The target is bacterial 2-amino-4-hydroxy-6-hydroxymethyldihydropteridine pyrophosphokinase.

Target sequence: MGILAYIAVGSNLANPLNQVTTAFNEIGNMPKSKLIKKSSCYSSSPLGYKDQPDFVNAVVSIETELSPHELLLELQMIESSHKRERSFPNAPRTLDLDILLYGDLRIDEPKLTIPHPRMHERTFVIFPLQEINENISVPPFGDIAKIAKGLDPENTKRITL

Starting minibinder: RVRLRDLSPEAQEDVREFVREFQENPDVSRAQLFRGLMLLFRVNADNLRAELGALVDEEDLDDAVLEVDLSEFGDDGVTFDFSWAEINR

Structure prediction before any mutation:
């Protein structure tokens, strides 16, 4: 029916845990799409930015009949709706949605690269992705267990609810 | 009925910036733009409720409709209607 795709969700908004979980609902409501799994939320601190608030990150999987470009457009509309909140009081600052994987496809275009080109370097992507699919392969870097072993876990902690 | 121009200048500009961001993409359909604007209003529902409350009586709020006329964006004769009840779901 549809293709299994993985989306990274990140926020440093005033209530980032709520913003990430709200984004799960918005992603699940995209046309021709069904939310399959969602990871725990993870807290991370940006390296070299001592005064920055922590980010909250998660990964979701969806089954979708949207093409990769249609999926990108829907995610961009979700992001843009959150950017414009500051024209209303209590507006959030940032929500980031990235396509990590789309089935087995490889795409390398100016505005769309799949698999995401830097996901293998990011604990805040790899750890939640590993949580929802411990056996996934991330070409060309290999299986997720191997990728995760090469990363320093100190800056990324799962948030227990 | 409430029109986009009846809202605060800040809310008007946010809607205009949203539409302009996506109208340059020839692959964006009217249906996609409608859903995008619905998302924008849902994310900002508390502030929109306050603006609508200043414009309509409380008993009429559940039946309120916000009109966004696309003529100013070059799509003459096209108007989107957003019911408050659907936004506030």
């Amino acid at each position: 029916m549809g293709i299994l795709a993985y989306i990274a969700v990140g926020s440093n908004l005033a209530n980032p845990l709520n913003q990430v979980t709200t984004a799960f609902n918005e992603i699940g409501n995209m046309p021709k799409s069904k939310l399959i799994k969602k990871s725990s939320c993870y807290s991370s601190s940006p390296l070299g930015y001592k005064d920055q608030p922590d980010f909250v990150n998660a990964v979701v999987s969806i089954e979708t009949e949207l093409s990769p470009h249609e999926l990108l457009l829907e995610l961009q509309m979700i992001e843009s709706s959150h950017k414009r909140e500051r024209s209303f009081p209590n507006a959030p600052r940032t929500l980031d949605l990235d396509i990590l994987l789309y089935g087995d496809l490889r795409i390398d275009e100016p505005k769309l690269t799949i698999p995401h080109p830097r996901m293998h370097e990011r604990t805040f992507v790899i750890f939640p992705l590993q949580e929802i699919n411990e056996n996934i392969s991330v070409p060309p870097f290999g299986d997720i267990a191997k990728i995760a072993k090469g990363l320093d876990p100190e800056n990324t902690k799962r948030i227990t609810l | 009925r409430v029109r986009l121009r009846d809202l605060s200048p800040e809310a008007q500009e946010d809607v205009r910036e949203f539409v302009r961001e996506f109208q340059e993409n020839p692959d964006v359909s009217r249906a996609q733009l409608f859903r995008g604007l619905m998302l924008l209003f849902r994310v900002n529902a508390d502030n929109l409720r306050a603006e609508l409350g200043a414009l309509v009586d409380e008993e009429d709020l559940d039946d309120a409709v916000l009109e966004v006329d696309l003529s100013e964006f070059g799509d003459d004769g096209v108007t989107f209607d957003f019911s408050w009840a659907e936004i506030n779901r």

All structures and binding changes here are computational predictions, not laboratory measurements.

## Trial 1

With Q32F, the binder is predicted to be far tighter than the starting design. Q32, on the binder's second helix, only grazes target L73, E74 and M77, whereas phenylalanine packs against them. The ring probably buries nonpolar surface that glutamine leaves poorly covered, outweighing the contact that binder F18 loses with target M77. This variant becomes the template, the best design so far and the basis for further substitutions.

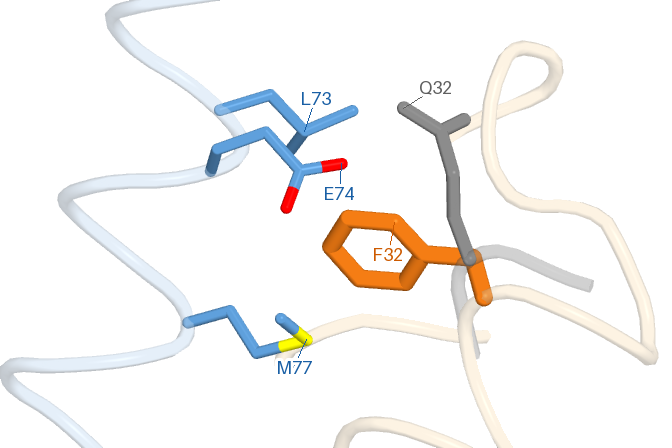
Q32F beside target L73, E74 and M77, with the old side chain gray, the new one orange and target residues blue. In every panel, a dashed line is a polar contact in that particular model; only those that persist from model to model count as bonds in the text.

## Trial 2

As a result of V43N, predicted affinity falls sharply. V43, on the second helix, rests against target S81 and H82. The variant has no reliable docking arrangement, so its contacts cannot explain the loss; in this background, the polar amide may not make up for the valine's packing. The template stands.

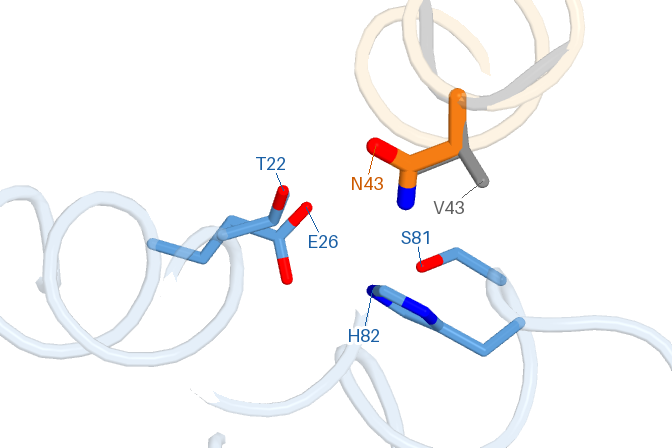
V43N laid onto the template's pose, near target T22, E26, S81 and H82.

## Trial 3

V28I/G36Y/L39F is a large predicted loss for binding. In the template, the binder's loop residue V28 lies against target L73, G36 skims target M77, and L39 meets target E26, I78 and S81. Every substitution adds bulk, so crowding is plausible, especially where tyrosine replaces glycine. The variant cannot be placed with confidence, however, and is dropped.

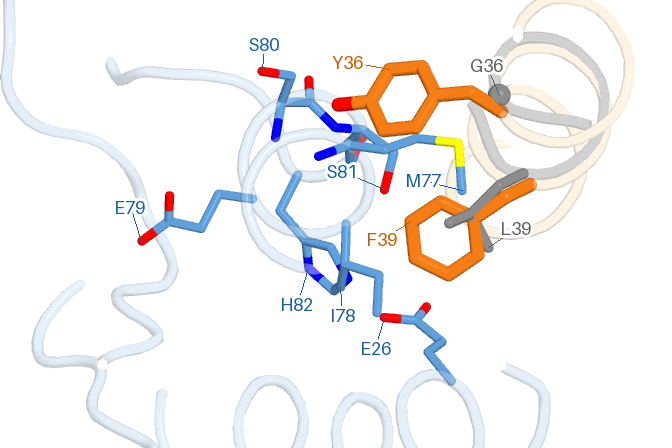
L39F and G36Y laid onto the template's pose, near target E26, M77, I78 and S81.

## Trial 4

Owing to E17Y/V43N/F82Y, the modelled complex strengthens. On the binder's first helix, E17 forms a salt bridge with target R84; Y17 instead packs against target R86, a reasonable pairing for an aromatic ring and an arginine. Binder N43 hydrogen-bonds to target E26 and S81 while keeping contact with H82, although binder L39 loses target I78 and S81. Binder position 82, on a strand, makes no lasting target contact before or after.

Since V43N alone is strongly unfavorable, one or both of its companions must make the difference. Y17 is the likelier, being at the interface, but it is not tested separately. All three substitutions enter the template.

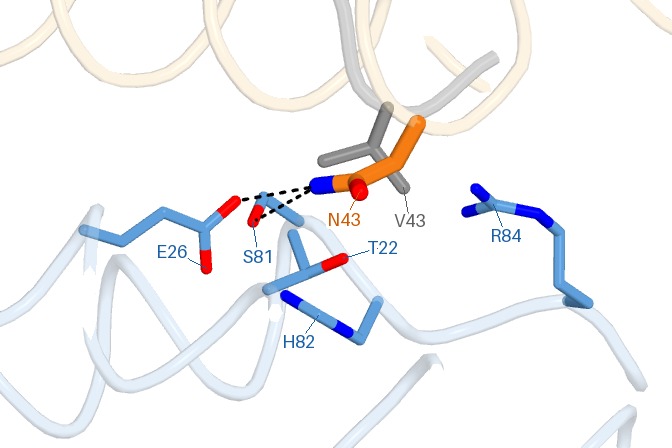
V43N among target T22, E26, S81, H82 and R84.

## Trial 5

With E21P, the binder is expected to be much looser than the template. E21, on the first helix, hydrogen-bonds to target S80, while proline makes no persistent contact. The binder also shifts, and its V28 leaves target L73. Proline lacks the backbone NH a helix relies on, so distortion probably compounds the lost hydrogen bond. E21 stays.

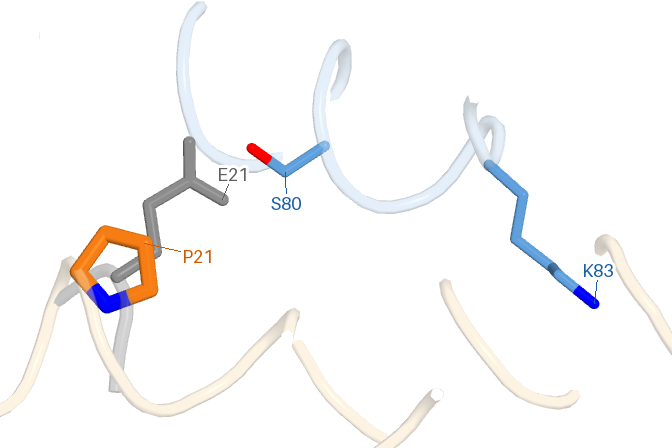
E21P near target S80 and K83.

## Trial 6

As a result of Y17G/F22Y/R35N, computed affinity drops steeply, and no convincing complex emerges. Glycine removes the ring that meets target R86. Binder F22, on the first helix, nestles against target L73, Q76, M77 and S80, where an added hydroxyl may fit poorly. Binder R35, on the second, contacts target P31 and M77 and forms a salt bridge with E74, which short, neutral asparagine cannot reproduce. Any of these could matter, and none is kept.

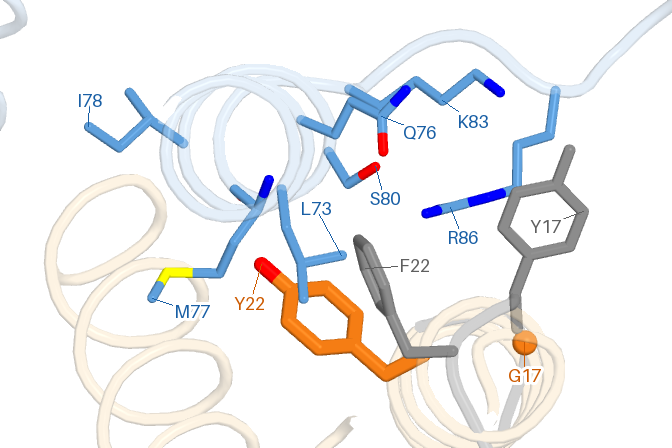
F22Y and Y17G laid onto the template's pose, near target L73, Q76, M77, S80 and R86.

## Trial 7

Y17K/F18M/G36I is a major loss for modelled binding, leaving the docking uncertain. Lysine would bring a positive charge near target R86, and methionine replaces the ring that binder F18 lays on target S80 and S81. Isoleucine adds bulk where binder G36 brushes target M77 and S81. Repulsion and crowding are both possible, and the template is unchanged.

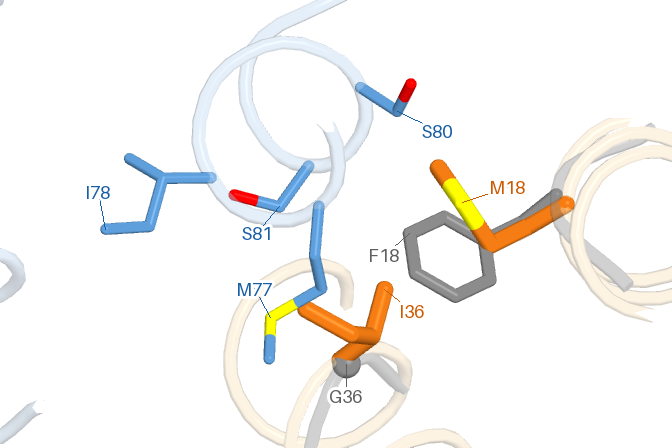
F18M and G36I laid onto the template's pose, near target M77, I78, S80 and S81.

## Trial 8

Owing to F18M/V28I/F32L, the predicted complex weakens greatly. Binder M18 keeps target S80 and S81 and adds M77, and I28 still meets target L73. Binder L32 retains target L73 and M77 but no longer reaches E74. The binder shifts, its F22 losing target L73 and its R35 losing target M77. The smaller residue at 32 may loosen this cluster, though it is not isolated here. The variant is set aside.

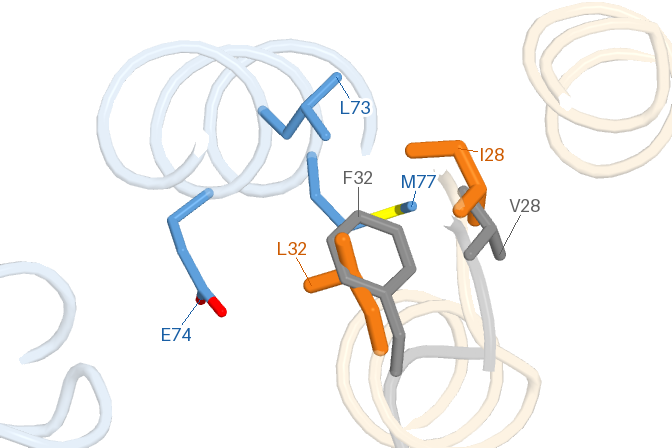
F32L and V28I beside target L73, E74 and M77.

## Trial 9

With F22Y/V28I/L39T, the binder is likely far looser than the template, and its position is unresolved. Binder residues 22 and 28 both pack against target L73, so enlarging them together may crowd that spot. Threonine also shortens the side chain with which binder L39 reaches target E26, and suits a helix less well. None is carried forward.

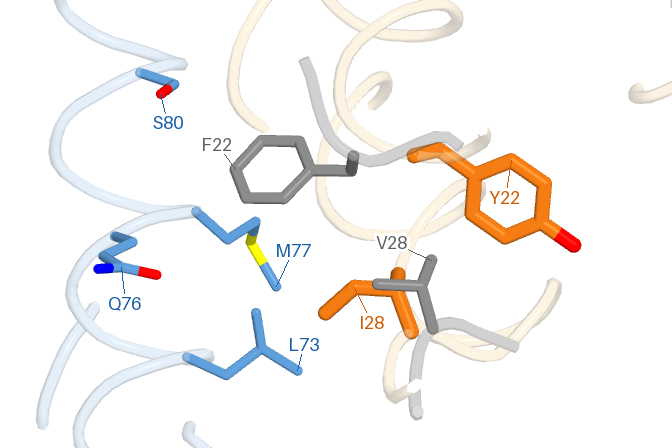
F22Y and V28I laid onto the template's pose, near target L73, Q76, M77 and S80.

## Trial 10

As a result of Y17D/F32L/L39Q, expected affinity decreases substantially, with no dependable bound arrangement. The binder gives up the rings facing target R86 and the L73/E74/M77 patch, along with the leucine against target E26. Aspartate could in principle pair with target R86, but any such benefit fails to rescue this combination. The template remains.

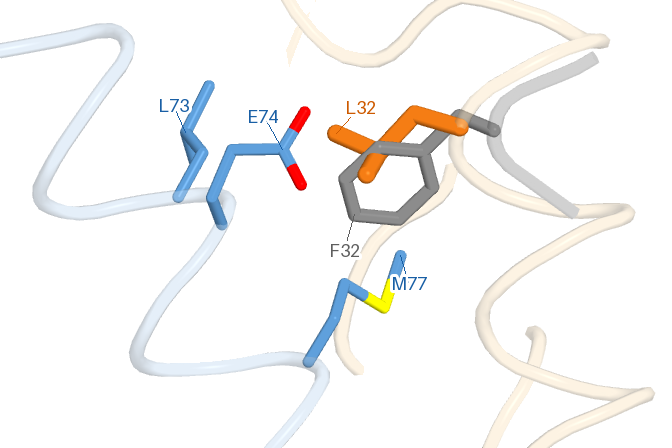
F32L near target L73, E74 and M77.

## Trial 11

D14T/D27S/F32P is a predicted loss for binding, though a less severe one. D14, on the binder's first helix, has a salt bridge to target R86, which threonine hardly reaches. In the binder's loop, S27 loses D27's glancing contact with target L73. Binder P32 holds target L73 and M77 but not E74; binder R35 loses target M77, while L39 regains target I78. Position 32 lies early in its helix, which may soften the cost of proline. The variant is not kept.

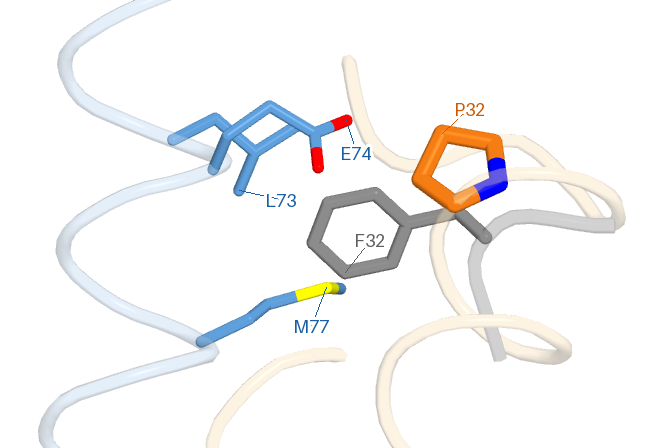
F32P beside target L73, E74 and M77.

## Trial 12

Owing to V28H, the computed complex weakens drastically and has no trustworthy geometry. As a single substitution, this implicates the binder's loop position directly. Valine offers target L73 a compact nonpolar partner, and histidine is probably too large or too polar for the role. V28 stays.

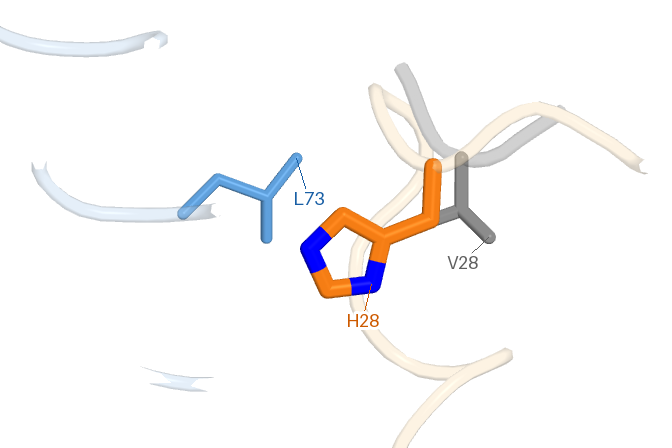
V28H laid onto the template's pose, near target L73.

## Trial 13

With D14N/Y17L/F22H, the binder is predicted to be looser than the template. Binder N14 trades the salt bridge with target R86 for a hydrogen bond, and L17 still packs there. Binder H22 loses target L73 and only skims Q76, M77 and S80. Elsewhere, binder E21 gains salt bridges to target K83 and R86, and N43 packs against target S81. These gains apparently cannot offset the poorer packing at 22 and the other changes, so the template holds.

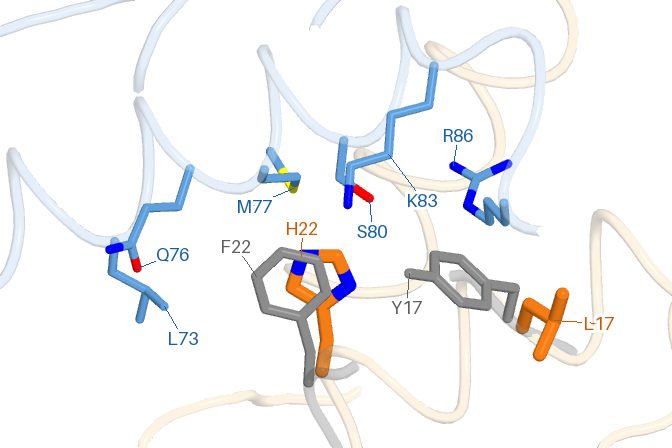
F22H and Y17L among target L73, Q76, M77, S80, K83 and R86.

## Trial 14

As a result of E21D/F22Y/L39T, modelled affinity falls a long way, and no credible placement is found. The shorter aspartate may miss binder E21's hydrogen bond to target S80, and threonine may miss target E26. Every variant with F22Y fares badly, suggesting that a hydroxyl is unwelcome near target L73 and M77, but it always comes with other substitutions. The variant is discarded.

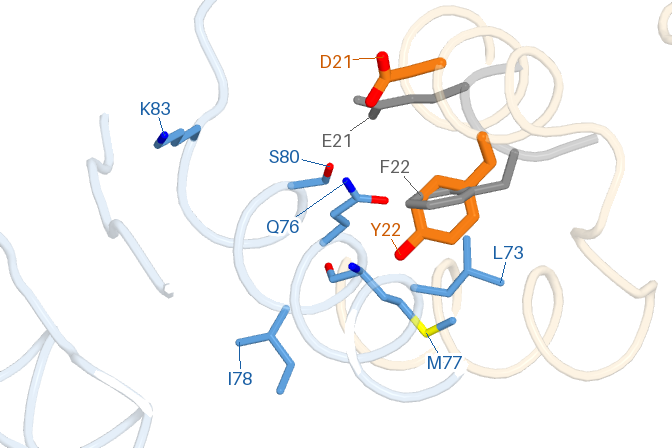
F22Y and E21D near target L73, Q76, M77, S80 and K83.

## Trial 15

D14E/F22H/L40Q is a heavy predicted loss for binding, with the binder's position in doubt. Glutamate preserves the charge facing target R86 but changes its reach. Histidine again replaces binder F22, and glutamine replaces L40, which sits on the second helix against target S81. Making both packing residues more polar is a plausible cause, and the template is retained.

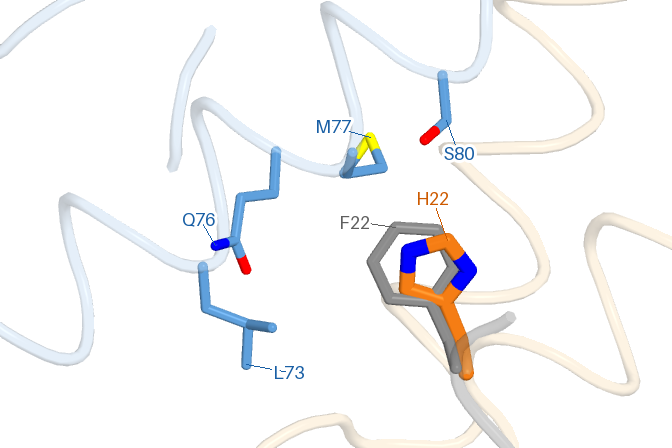
F22H laid onto the template's pose, near target L73, Q76, M77 and S80.

## Trial 16

Owing to F32E, the complex is expected to weaken greatly. The ring that covers target L73, E74 and M77 becomes a carboxylate close to the like-charged E74, so repulsion probably adds to the lost packing. Binder R35 also loses target M77. New contacts from binder V28, L39 and N44 to target M77, I78 and K83, respectively, do not compensate. F32 stays.

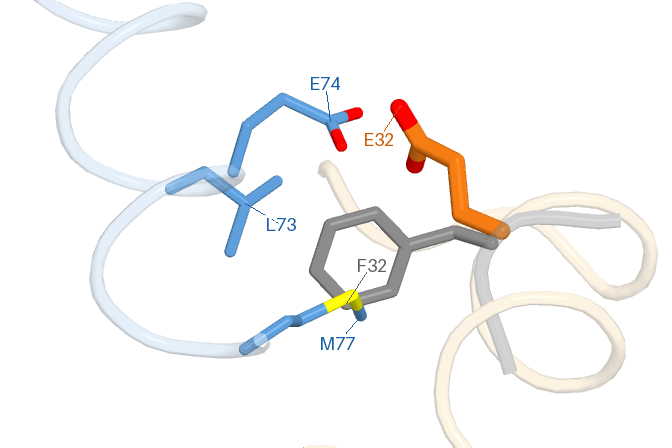
F32E beside target L73, E74 and M77.

## What the target favors

The best design comes from trial 4 and carries E17Y/Q32F/V43N/F82Y. It has a confidently modelled interface and is predicted to bind far better than the starting design.

Final sequence: RVRLRDLSPEAQEDVRYFVREFQENPDVSRAFLFRGLMLLFRNNADNLRAELGALVDEEDLDDAVLEVDLSEFGDDGVTFDYSWAEINR

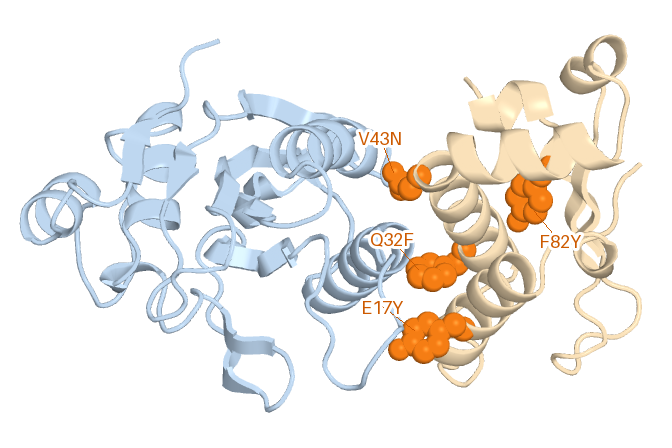
The final complex, with the target pale blue, the binder pale orange and side chains that differ from the start as orange spheres.

The predictions favor nonpolar cover for target L73 and M77. The clearest evidence is for phenylalanine at binder 32 and valine at 28; F22 completes the cluster, though it is only ever changed in combination. Binder F18 and L40 extend the packing toward target S80 and S81, and L39 meets target E26.

Around this core, the favored design matches polar groups: binder R35 with target E74, E21 with target S80, and D14 with target R86, against which Y17 also packs. Binder N43 hydrogen-bonds to target E26 and S81, but is favored only alongside E17Y/F82Y.

The predictions argue most directly against an acid at binder 32, histidine at 28 and proline at 21. More tentatively, they disfavor polar rings at 22, smaller residues at 32, bulk at 36 and loss of the arginine at 35.